Fitting a nanobody to a Curtobacterium immunity protein

The surface this nanobody covers is made of a helix, neighboring strands and the loops around them, with nonpolar side chains lying close to charged ones. It belongs to the target, immunity protein 8 of a polymorphic toxin system from Curtobacterium.

Target sequence: MKAQVRFISTNDGEDFEGVVLEDPDDVDIWITVMAGPVDVPGQESFQLRVRSPLSLTRELNQWGPLHERHMIVVAKWDPQQIRSFINRLFTQAEGRDWNEVGEKLSRLGYWEFEDYKP

Starting nanobody: QVQLQESGGGLVQPGGSLRLSCAASGFPIIDALNYWVRQAPEKGLEWVSTITPDDGTTYYKESVKGRFTVSRDNAKNTLYLQMNSLKPEDAAQYYCATVIVDEDGSFSVYRGQGTQVTVSS

Predicted starting complex, target first:
């Protein structure tokens, strides 16, 4: 069983691709990925934080070493590239049933540039 | 514990070259996302370059493409920044930083103390 991404939104519920950032090198936003099983109805929400190195470093400079969960690290704000990465990440999570797939997806915290690693 | 130590900064003339090193300990550098940022008094904090875990894909700020090269030596556990054709606007304190992902999907992020690059004209 595989996952399918159905919608990606900001906290407002709007498509995340509508976000306009003042500095595309400085990314720090929360998104909600709505995903469900391929070929059957149903979906769940998965919350991820999208951050860039510049955003991380600013927090490091202020607070020291960081510990974060459910994060995707991206090089810059490129919504089409970010959507493509999220689609690959979610479709690579395979399992026997939706509970197993959902558990894999709930552990997500990866670089935009890599395949999913459990 | 995780430590990052930069070196290789110094004074260089415009058009010159420097190679910065960032020696990492406490984790395998191939398993982490590593990046360079720089800080200048009038420009603030700027992202420079990133190298990804495993396959080592590289990314550059547009203003340094073609002049700077990020790389790593996994056997020495060291990140590098080769800087060629240096300009006065490249003068800054340069920091290396790392993002480490653990088995449970959590991230730990660290920065070094930095090394100074001065470009005199």
């Amino acid at each position: 069983m595989k996952a399918q991404v159905r919608f990606i939104s900001t906290n407002d519920g709007e498509d995340f691709e509508g976000v306009v950032l003042e500095d595309p090198d400085d990314v720090d936003i929360w998104i909600t990925v709505m995903a469900g099983p391929v070929d059957v109805p149903g979906q769940e929400s998965f919350q991820l934080r999208v951050r860039s190195p510049l955003s991380l470093t600013r927090e490091l400079n202020q607070w020291g070493p960081l510990h974060e969960r459910h994060m995707i690290v991206v090089a810059k704000w490129d919504p089409q590239q970010i959507r493509s990465f999220i689609n690959r990440l979610f479709t690579q999570a395979e399992g026997r049933d939706w509970n197993e797939v959902g558990e894999k997806l709930s552990r997500l915290g990866y670089w935009e540039f890599e395949d999913y690693k459990p | 514990q995780v430590q990052l130590q930069e070196s290789g900064g110094g004074l260089v003339q415009p058009g010159g070259s420097l190679r910065l090193s960032c020696a990492a300990s406490g984790f395998p550098i191939i398993d982490a996302l590593n990046y360079w940022v720089r800080q200048a008094p009038e420009k603030g904090l700027e992202w420079v370059s990133t190298i990804t875990p495993d396959d080592g894909t590289t990314y550059y700020k547009e203003s340094v493409k073609g002049r700077f090269t990020v790389s790593r030596d996994n056997a020495k556990n060291t990140l590098y920044l080769q800087m060629n054709s240096l300009k006065p606007e490249d003068a800054a304190q340069y920091y290396c930083a790392t993002v480490i992902v653990d088995e449970d999907g959590s991230f730990s992020v660290y920065r070094g103390q930095g090394t100074q690059v001065t470009v005199s004209s």

Residues are numbered sequentially along each chain, without an antibody numbering scheme. Every structure here, and every verdict on binding, is computed rather than measured.

At the start, the binder's framework and first binding loop, CDR1, meet the target helix around Pro53 and Thr57. CDR2 reaches target Ala75, and CDR3 runs along the target strand from Leu66 to Glu68. Each candidate is made from the running best and compared with it, beginning with this design.

Q: Do D54L and V99A make the binder–target association less stable?

A: No, predicted stability is about the same. Binder position 54 has no lasting contact as either aspartate or leucine. Val99 in CDR3 only grazes target Leu56 and Val73, and alanine still grazes Leu56, so there seems little to lose. Binder Val109 loses target Leu60 and binder Tyr110 loses target Pro65, without evident cost. Neither edit is kept.

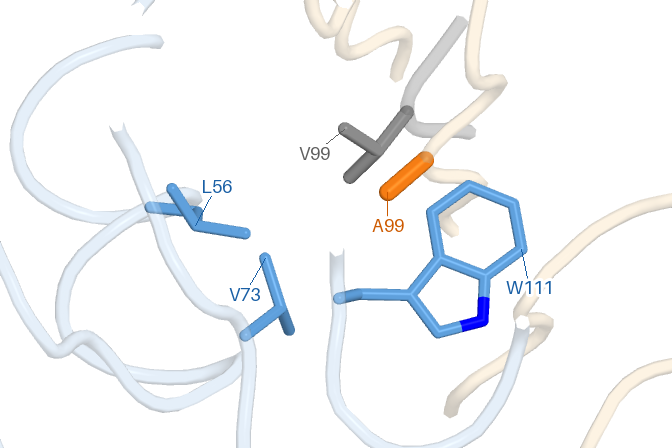
V99A beside target Leu56, Val73 and Trp111, with the old side chain gray, the new one orange and target residues blue. Each close-up shows one of several predicted models, with close polar atoms joined by dashes; some don't hold up in repeat predictions, and the text doesn't count them.

Q: How is binding affected by V101H and F107K?

A: Very negatively, in the prediction. Binder Val101 has no steady partner, but Phe107 lies against target Met71 and Val73 and forms a backbone hydrogen bond with target Glu68. The candidate cannot be placed reliably, so its contacts are unknown. A charged lysine on that nonpolar patch is a plausible cause, though the histidine may contribute. Both edits are dropped.

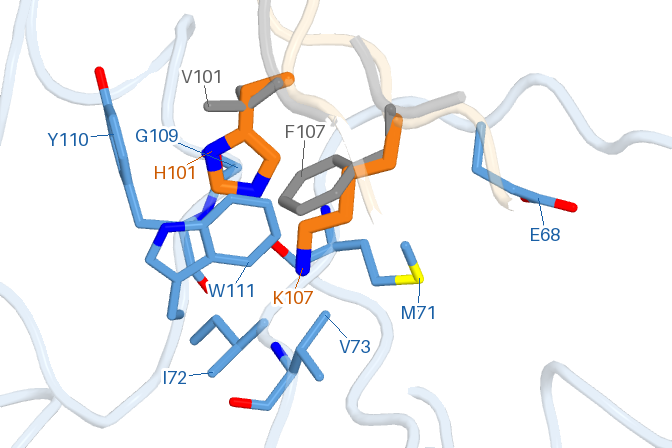
F107K and V101H laid onto the earlier design's pose, near target Glu68, Met71 and Val73.

Q: Would you rate L33M with V99F as positive, negative or null for affinity?

A: Negative, as modelled. Binder Leu33 and Val99 only brush the target, whereas Met33 and Phe99 both press against target Val73 and Trp111, and the phenylalanine also reaches target Leu56 and Met71. However, framework contacts with target Arg58 and Pro53 disappear, as does the salt bridge from binder Asp104 to target Arg69. The added bulk may unsettle the wider fit, and the starting design stays.

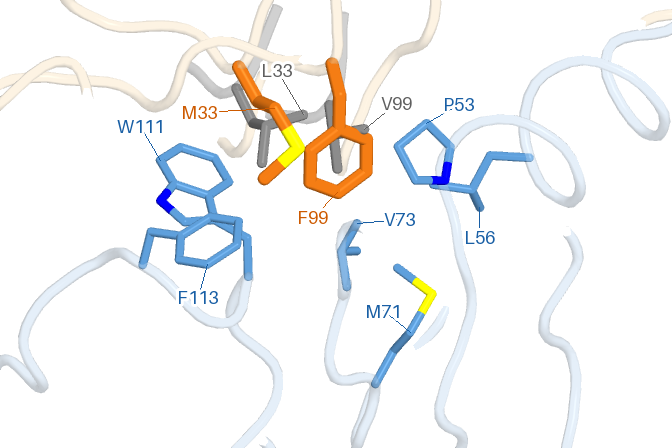
V99F and L33M with target Leu56, Met71, Val73 and Trp111.

Q: What are D55G and S108Y likely to do to binding?

A: Likely nothing, by the prediction. Binder position 55 makes no steady contact before or after. In CDR3, Ser108 skims target Leu66 and His67, and tyrosine rests more fully against His67. Meanwhile, binder Asp104 loses its salt bridge and binder Tyr110 leaves target Pro65, so gains and losses may cancel. The pair is not carried forward.

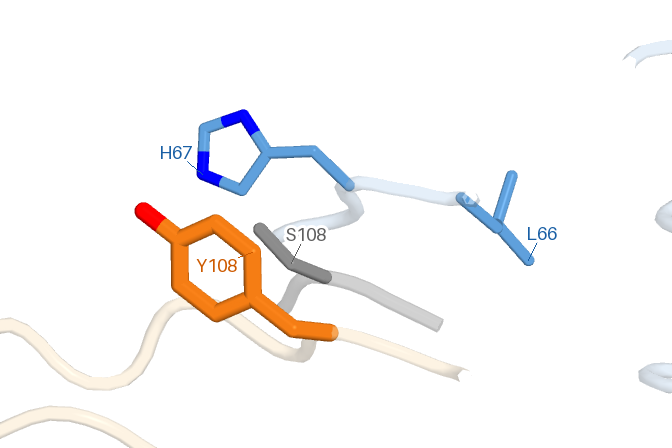
S108Y next to target Leu66 and His67.

Q: Does Y59F leave binding intact?

A: Yes, predicted binding is essentially untouched. Either ring at this CDR2 position sits against target Ala75, which suggests that the tyrosine hydroxyl is dispensable in this design. Binder Trp47 gains a contact with target Leu54, but the running best is unchanged.

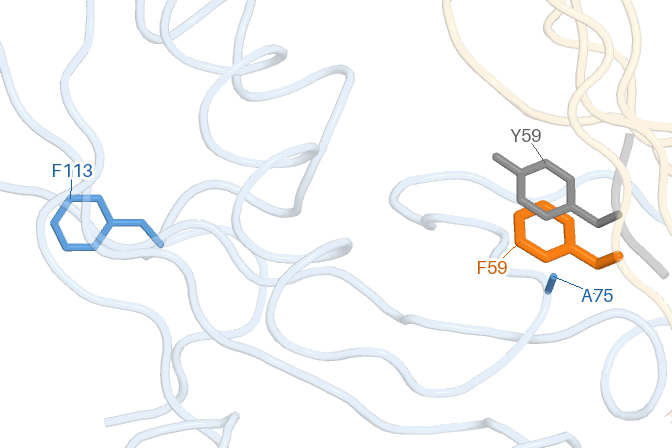
Y59F with target Ala75 and Phe113.

Q: Do Y35L and D102N make the association less stable?

A: Yes, the computed association becomes less stable. Tyr35 in CDR1 lies against target Pro53 and hydrogen bonds to its backbone and to target Thr57. Leucine keeps only the nonpolar contact. Binder position 102 loses a faint touch on target His67, and framework links to target Asp25 and Asn61 break. The missing hydroxyl is a reasonable suspect, although this pair cannot separate the edits. Neither is kept.

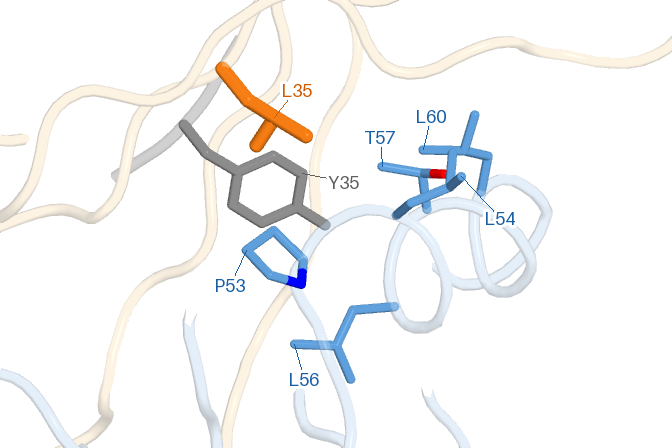
Y35L beside target Pro53, Leu54 and Thr57.

Q: How is binding affected by L33I?

A: It isn't, really, as far as the prediction goes. Isoleucine turns a glancing CDR1 contact with target Val73 into a fuller one. Target Leu60 exchanges binder Val109 for binder Arg111, and the contact with target Pro65 is lost. This looks like an even trade, and the binder keeps Leu33.

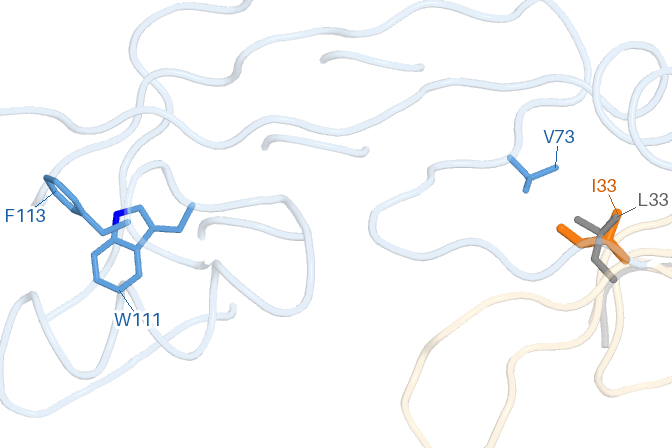
L33I near target Val73, Trp111 and Phe113.

Q: Is Y35L alone positive, negative or null for affinity?

A: Negative, most likely, on the computed evidence. Leucine again touches target Pro53 but cannot make the tyrosine's hydrogen bonds. Binder Lys61 loses its salt bridge to target Asp25, and binder Leu45 leaves target Leu54 and Arg58, although binder Trp47 picks up Leu54. The edit is enough to do harm by itself, perhaps because Tyr35 helps seat the framework on the helix. Tyrosine stays.

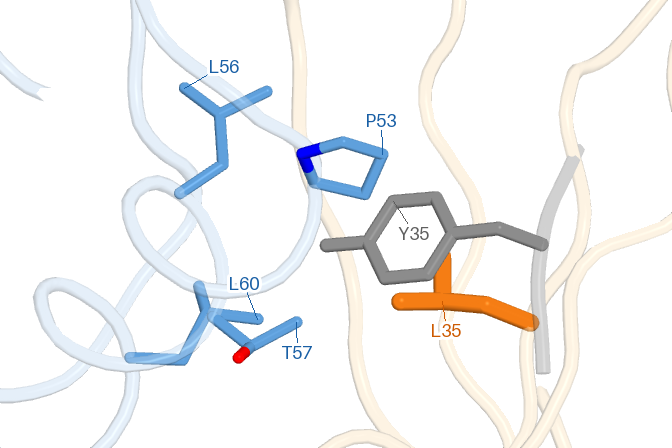
Y35L with target Pro53, Leu56, Thr57 and Leu60.

Q: What are S106D and F107V likely to do to binding?

A: Likely enhance it, according to the prediction. Like the serine before it, binder Asp106 lies against target His67 and Arg69, but its negative charge adds a salt bridge to Arg69, replacing the one from binder Asp104. Binder Val107 keeps the backbone bond to target Glu68 and the contact with Met71, while giving up Val73. The relocated salt bridge may explain the gain, though neither edit is tested alone. This candidate becomes the running best.

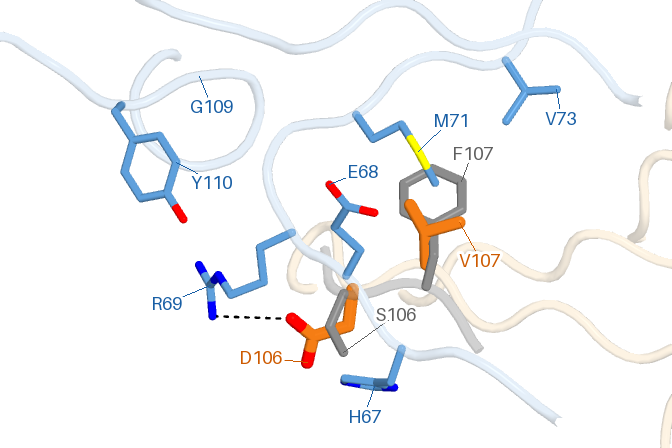
F107V and S106D among target His67, Glu68, Arg69, Met71 and Val73.

Q: Do V107Y and V109W leave binding intact?

A: No, they severely impair predicted binding. Binder Val109 nestles among target Leu56, Leu60 and Leu66, and tryptophan spreads further, to target Glu59, Glu68 and Met71. Binder Tyr107 reaches past the valine's footprint to hydrogen bond with the target backbone at Met71, Gly109, Tyr110 and Trp111. These richer contacts do not explain the result, though two large rings may crowd the site. Both valines stay.

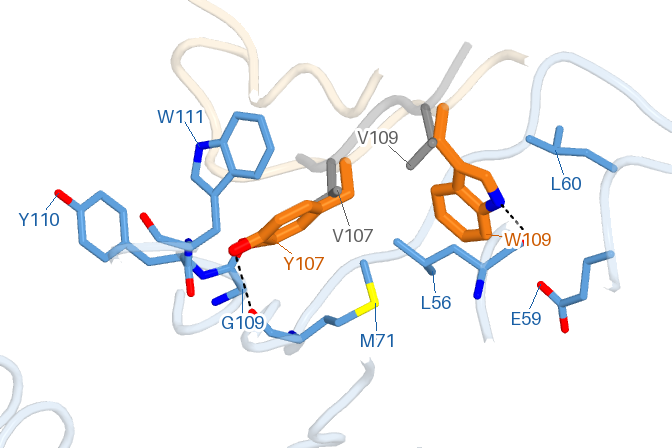
V109W and V107Y with target Leu56, Leu60, Met71 and Trp111.

Q: Do Y35L and T50D make the association less stable?

A: Yes, it is predicted to be far less stable. In the running best, binder Tyr35 hydrogen bonds to target Thr57, and Thr50 in CDR2 lightly touches target Pro53 and Ala75. No trustworthy arrangement emerges for the candidate. Y35L is already unfavorable alone, and a charge beside those nonpolar residues may add to the damage. Both edits are discarded.

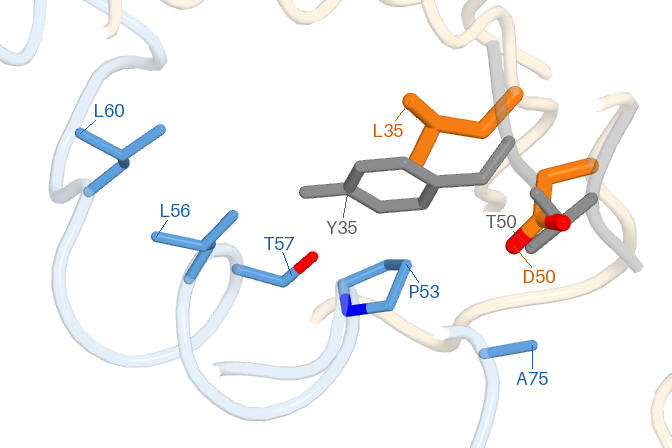
Y35L and T50D near target Pro53, Thr57 and Ala75.

Q: How is binding affected by G105L and V107F?

A: Hardly at all, as computed. Binder Gly105 skims target Glu68, Arg69, His70 and Arg107, while leucine settles against that last arginine. Restoring binder Phe107 recovers its contact with target Val73, but binder Val99 and Tyr110 lose contacts. The result hints that position 107 accepts either valine or phenylalanine, though the leucine could mask a difference. The running best stands.

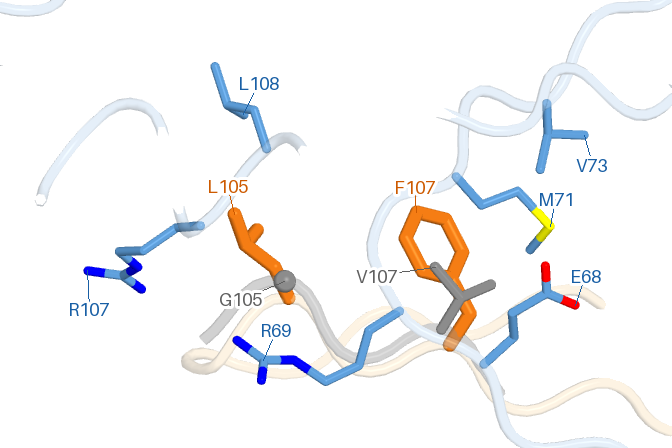
V107F and G105L beside target Glu68, Met71, Val73 and Arg107.

Q: Would you rate T50I with Y110I as positive, negative or null for affinity?

A: Null is the prediction. Binder Ile50 fits more closely against target Pro53 and Ala75 than threonine does, and binder Ile110 meets target Pro65 just as tyrosine does. Binder Trp47 gains a hydrogen bond to target Asp25 but leaves Pro53. Both edited sites seem to tolerate a branched nonpolar side chain, and neither edit is adopted.

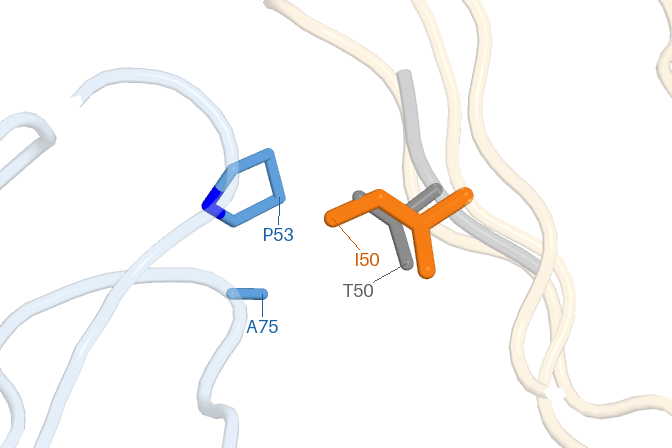
T50I with target Pro53 and Ala75.

Q: What is V109L likely to do to binding?

A: Likely diminish it, as modelled. Leucine keeps the valine's contacts with target Leu56 and Leu66 but loses Leu60, and its backbone hydrogen bond moves from target Leu66 to Gly64. The binder shifts, its Val107 now bonding to target Leu66 and its Lys61 parting from target Asp25. The longer side chain appears to push CDR3 out of register with the target strand. Valine is retained.

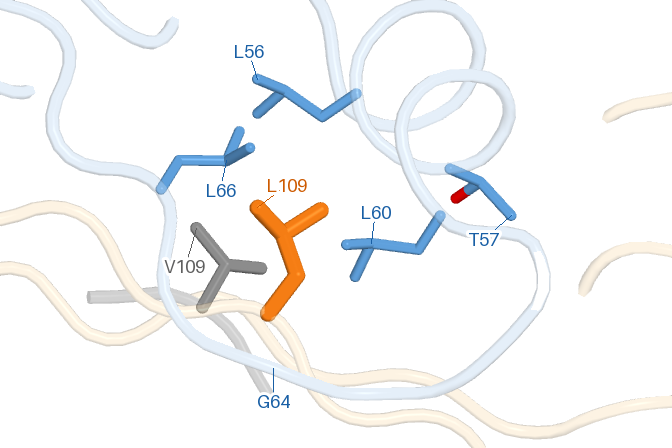
V109L among target Leu56, Leu60, Gly64 and Leu66.

Q: Do Y35Q and V109W leave binding intact?

A: No, binding is expected to suffer greatly. The edits replace binder Tyr35, which meets target Pro53 and Thr57, and binder Val109, which sits in the target's leucine cluster. The new complex is too uncertain to read contacts from. Disturbing both sites may leave too little to orient the binder, but the blame cannot be divided. Neither edit is kept.

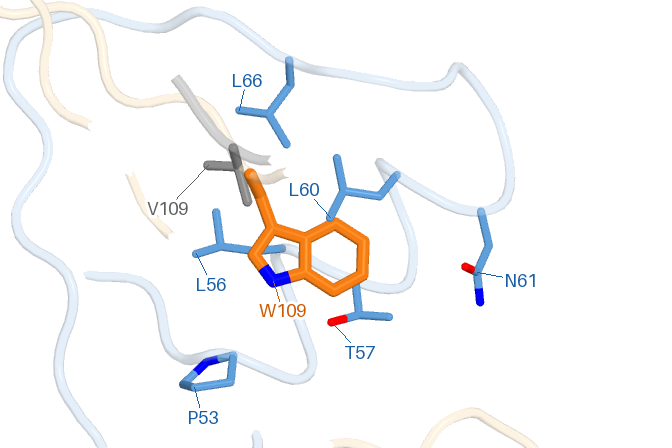
V109W laid onto the earlier design's pose, with target Leu56, Leu60 and Leu66.

Q: Does V109I make the association less stable?

A: Yes, the modelled association becomes less stable. Isoleucine preserves the valine's contacts with target Leu56, Leu60 and Leu66, including the backbone bond. Elsewhere, binder Leu33 leaves target Val73 and binder Asp106 gains a hydrogen bond to target His67. The contacts offer no clear explanation, but alongside V109L the result suggests little room for an extra carbon. Valine stays again.

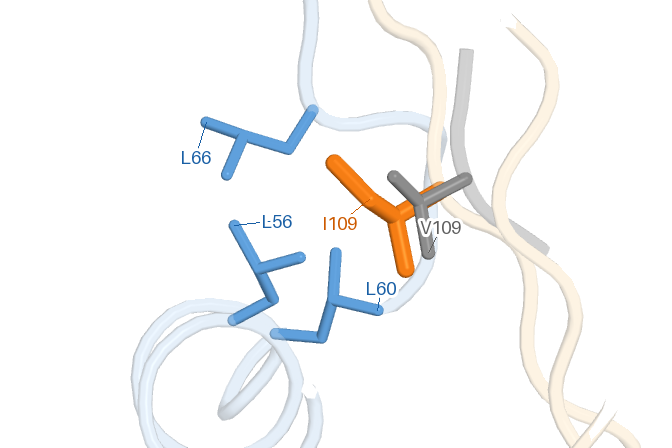
V109I beside target Leu56, Leu60 and Leu66.

Q: How is binding affected by Y35L and S108D?

A: Negatively, and by a large predicted margin. Binder Leu35 lacks the tyrosine's hydrogen bond to target Thr57. Binder Asp108 keeps the bond that serine makes to target His67 in the running best, and also leans against it. Binder Leu33 and Val99 leave target Val73, with the leucine now meeting target Trp111 and Phe113. The drop exceeds that of Y35L alone, but the background differs too, so the aspartate's share is uncertain. Both edits are dropped.

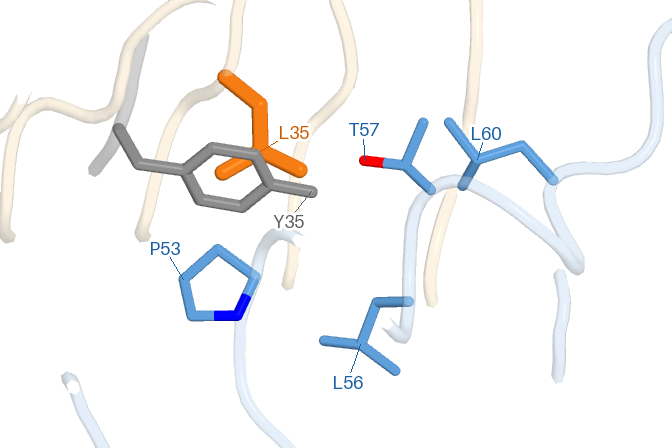
Y35L near target Pro53, Leu56 and Thr57.

Q: Is S108Y alone positive, negative or null for affinity?

A: Positive, the prediction says. Tyrosine trades the serine's hydrogen bond for packing against target His67, whose ring plausibly suits an aromatic neighbor. Binder Asp106 now hydrogen bonds to that histidine, and binder Arg111 gains contact with target Leu60. The same edit makes no difference earlier, when paired with D55G and lacking Asp106, so its benefit may depend on context. This candidate becomes the running best.

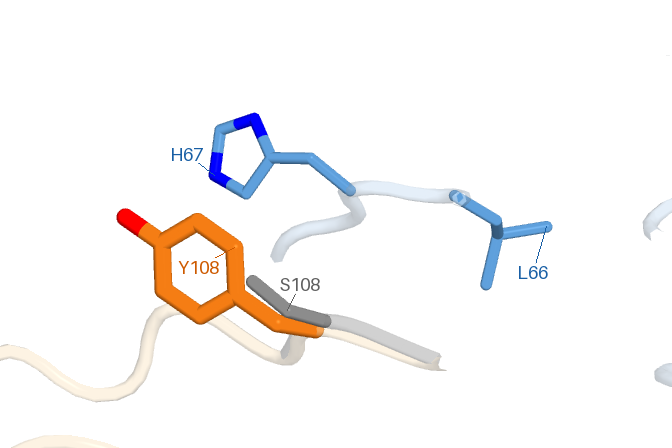
S108Y with target Leu66 and His67.

The best design overall carries S106D, F107V and S108Y. It is predicted to bind far better than the starting nanobody, with moderate confidence in the modelled interface.

Final nanobody: QVQLQESGGGLVQPGGSLRLSCAASGFPIIDALNYWVRQAPEKGLEWVSTITPDDGTTYYKESVKGRFTVSRDNAKNTLYLQMNSLKPEDAAQYYCATVIVDEDGDVYVYRGQGTQVTVSS

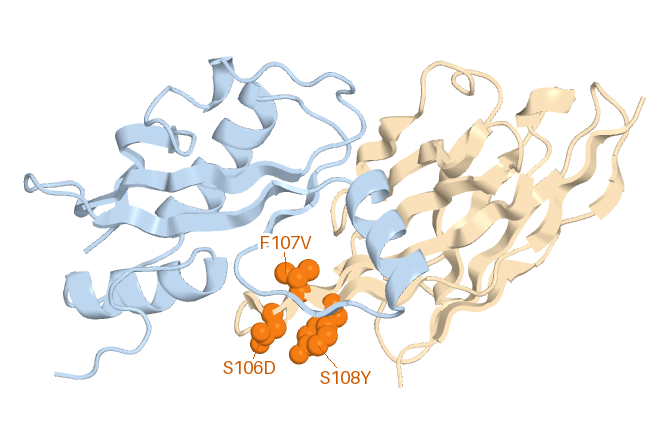
The whole final complex, with the target pale blue, the binder pale orange and side chains that differ from the start shown as orange spheres.

For this target, the predictions favor a CDR3 that pairs its backbone with target Leu66 and Glu68 through binder positions 109 and 107. Binder position 109 does best with valine among the target's leucines, and position 107 with valine or phenylalanine against target Met71. Beside them, the favored combination is binder Asp106 facing target Arg69 and binder Tyr108 against target His67. On the helix, the predictions favor binder Tyr35, with its ring against target Pro53 and its hydrogen bond to Thr57. The binder's framework supports it through nonpolar Val37, Leu45 and Trp47, while its Lys61 and Arg111 reach target Asp25 and Asn61.

Binder positions 54, 55, 59, 105 and 110 appear tolerant of the edits tried. The predictions argue against replacing binder Tyr35 or enlarging Val109. Less certainly, because the evidence comes from paired edits, they also disfavor lysine or tyrosine at binder position 107, aspartate at 50 or 108, and added bulk at 33 and 99 together. Preserving the fit along the helix and strand seems to matter more than simply adding contacts.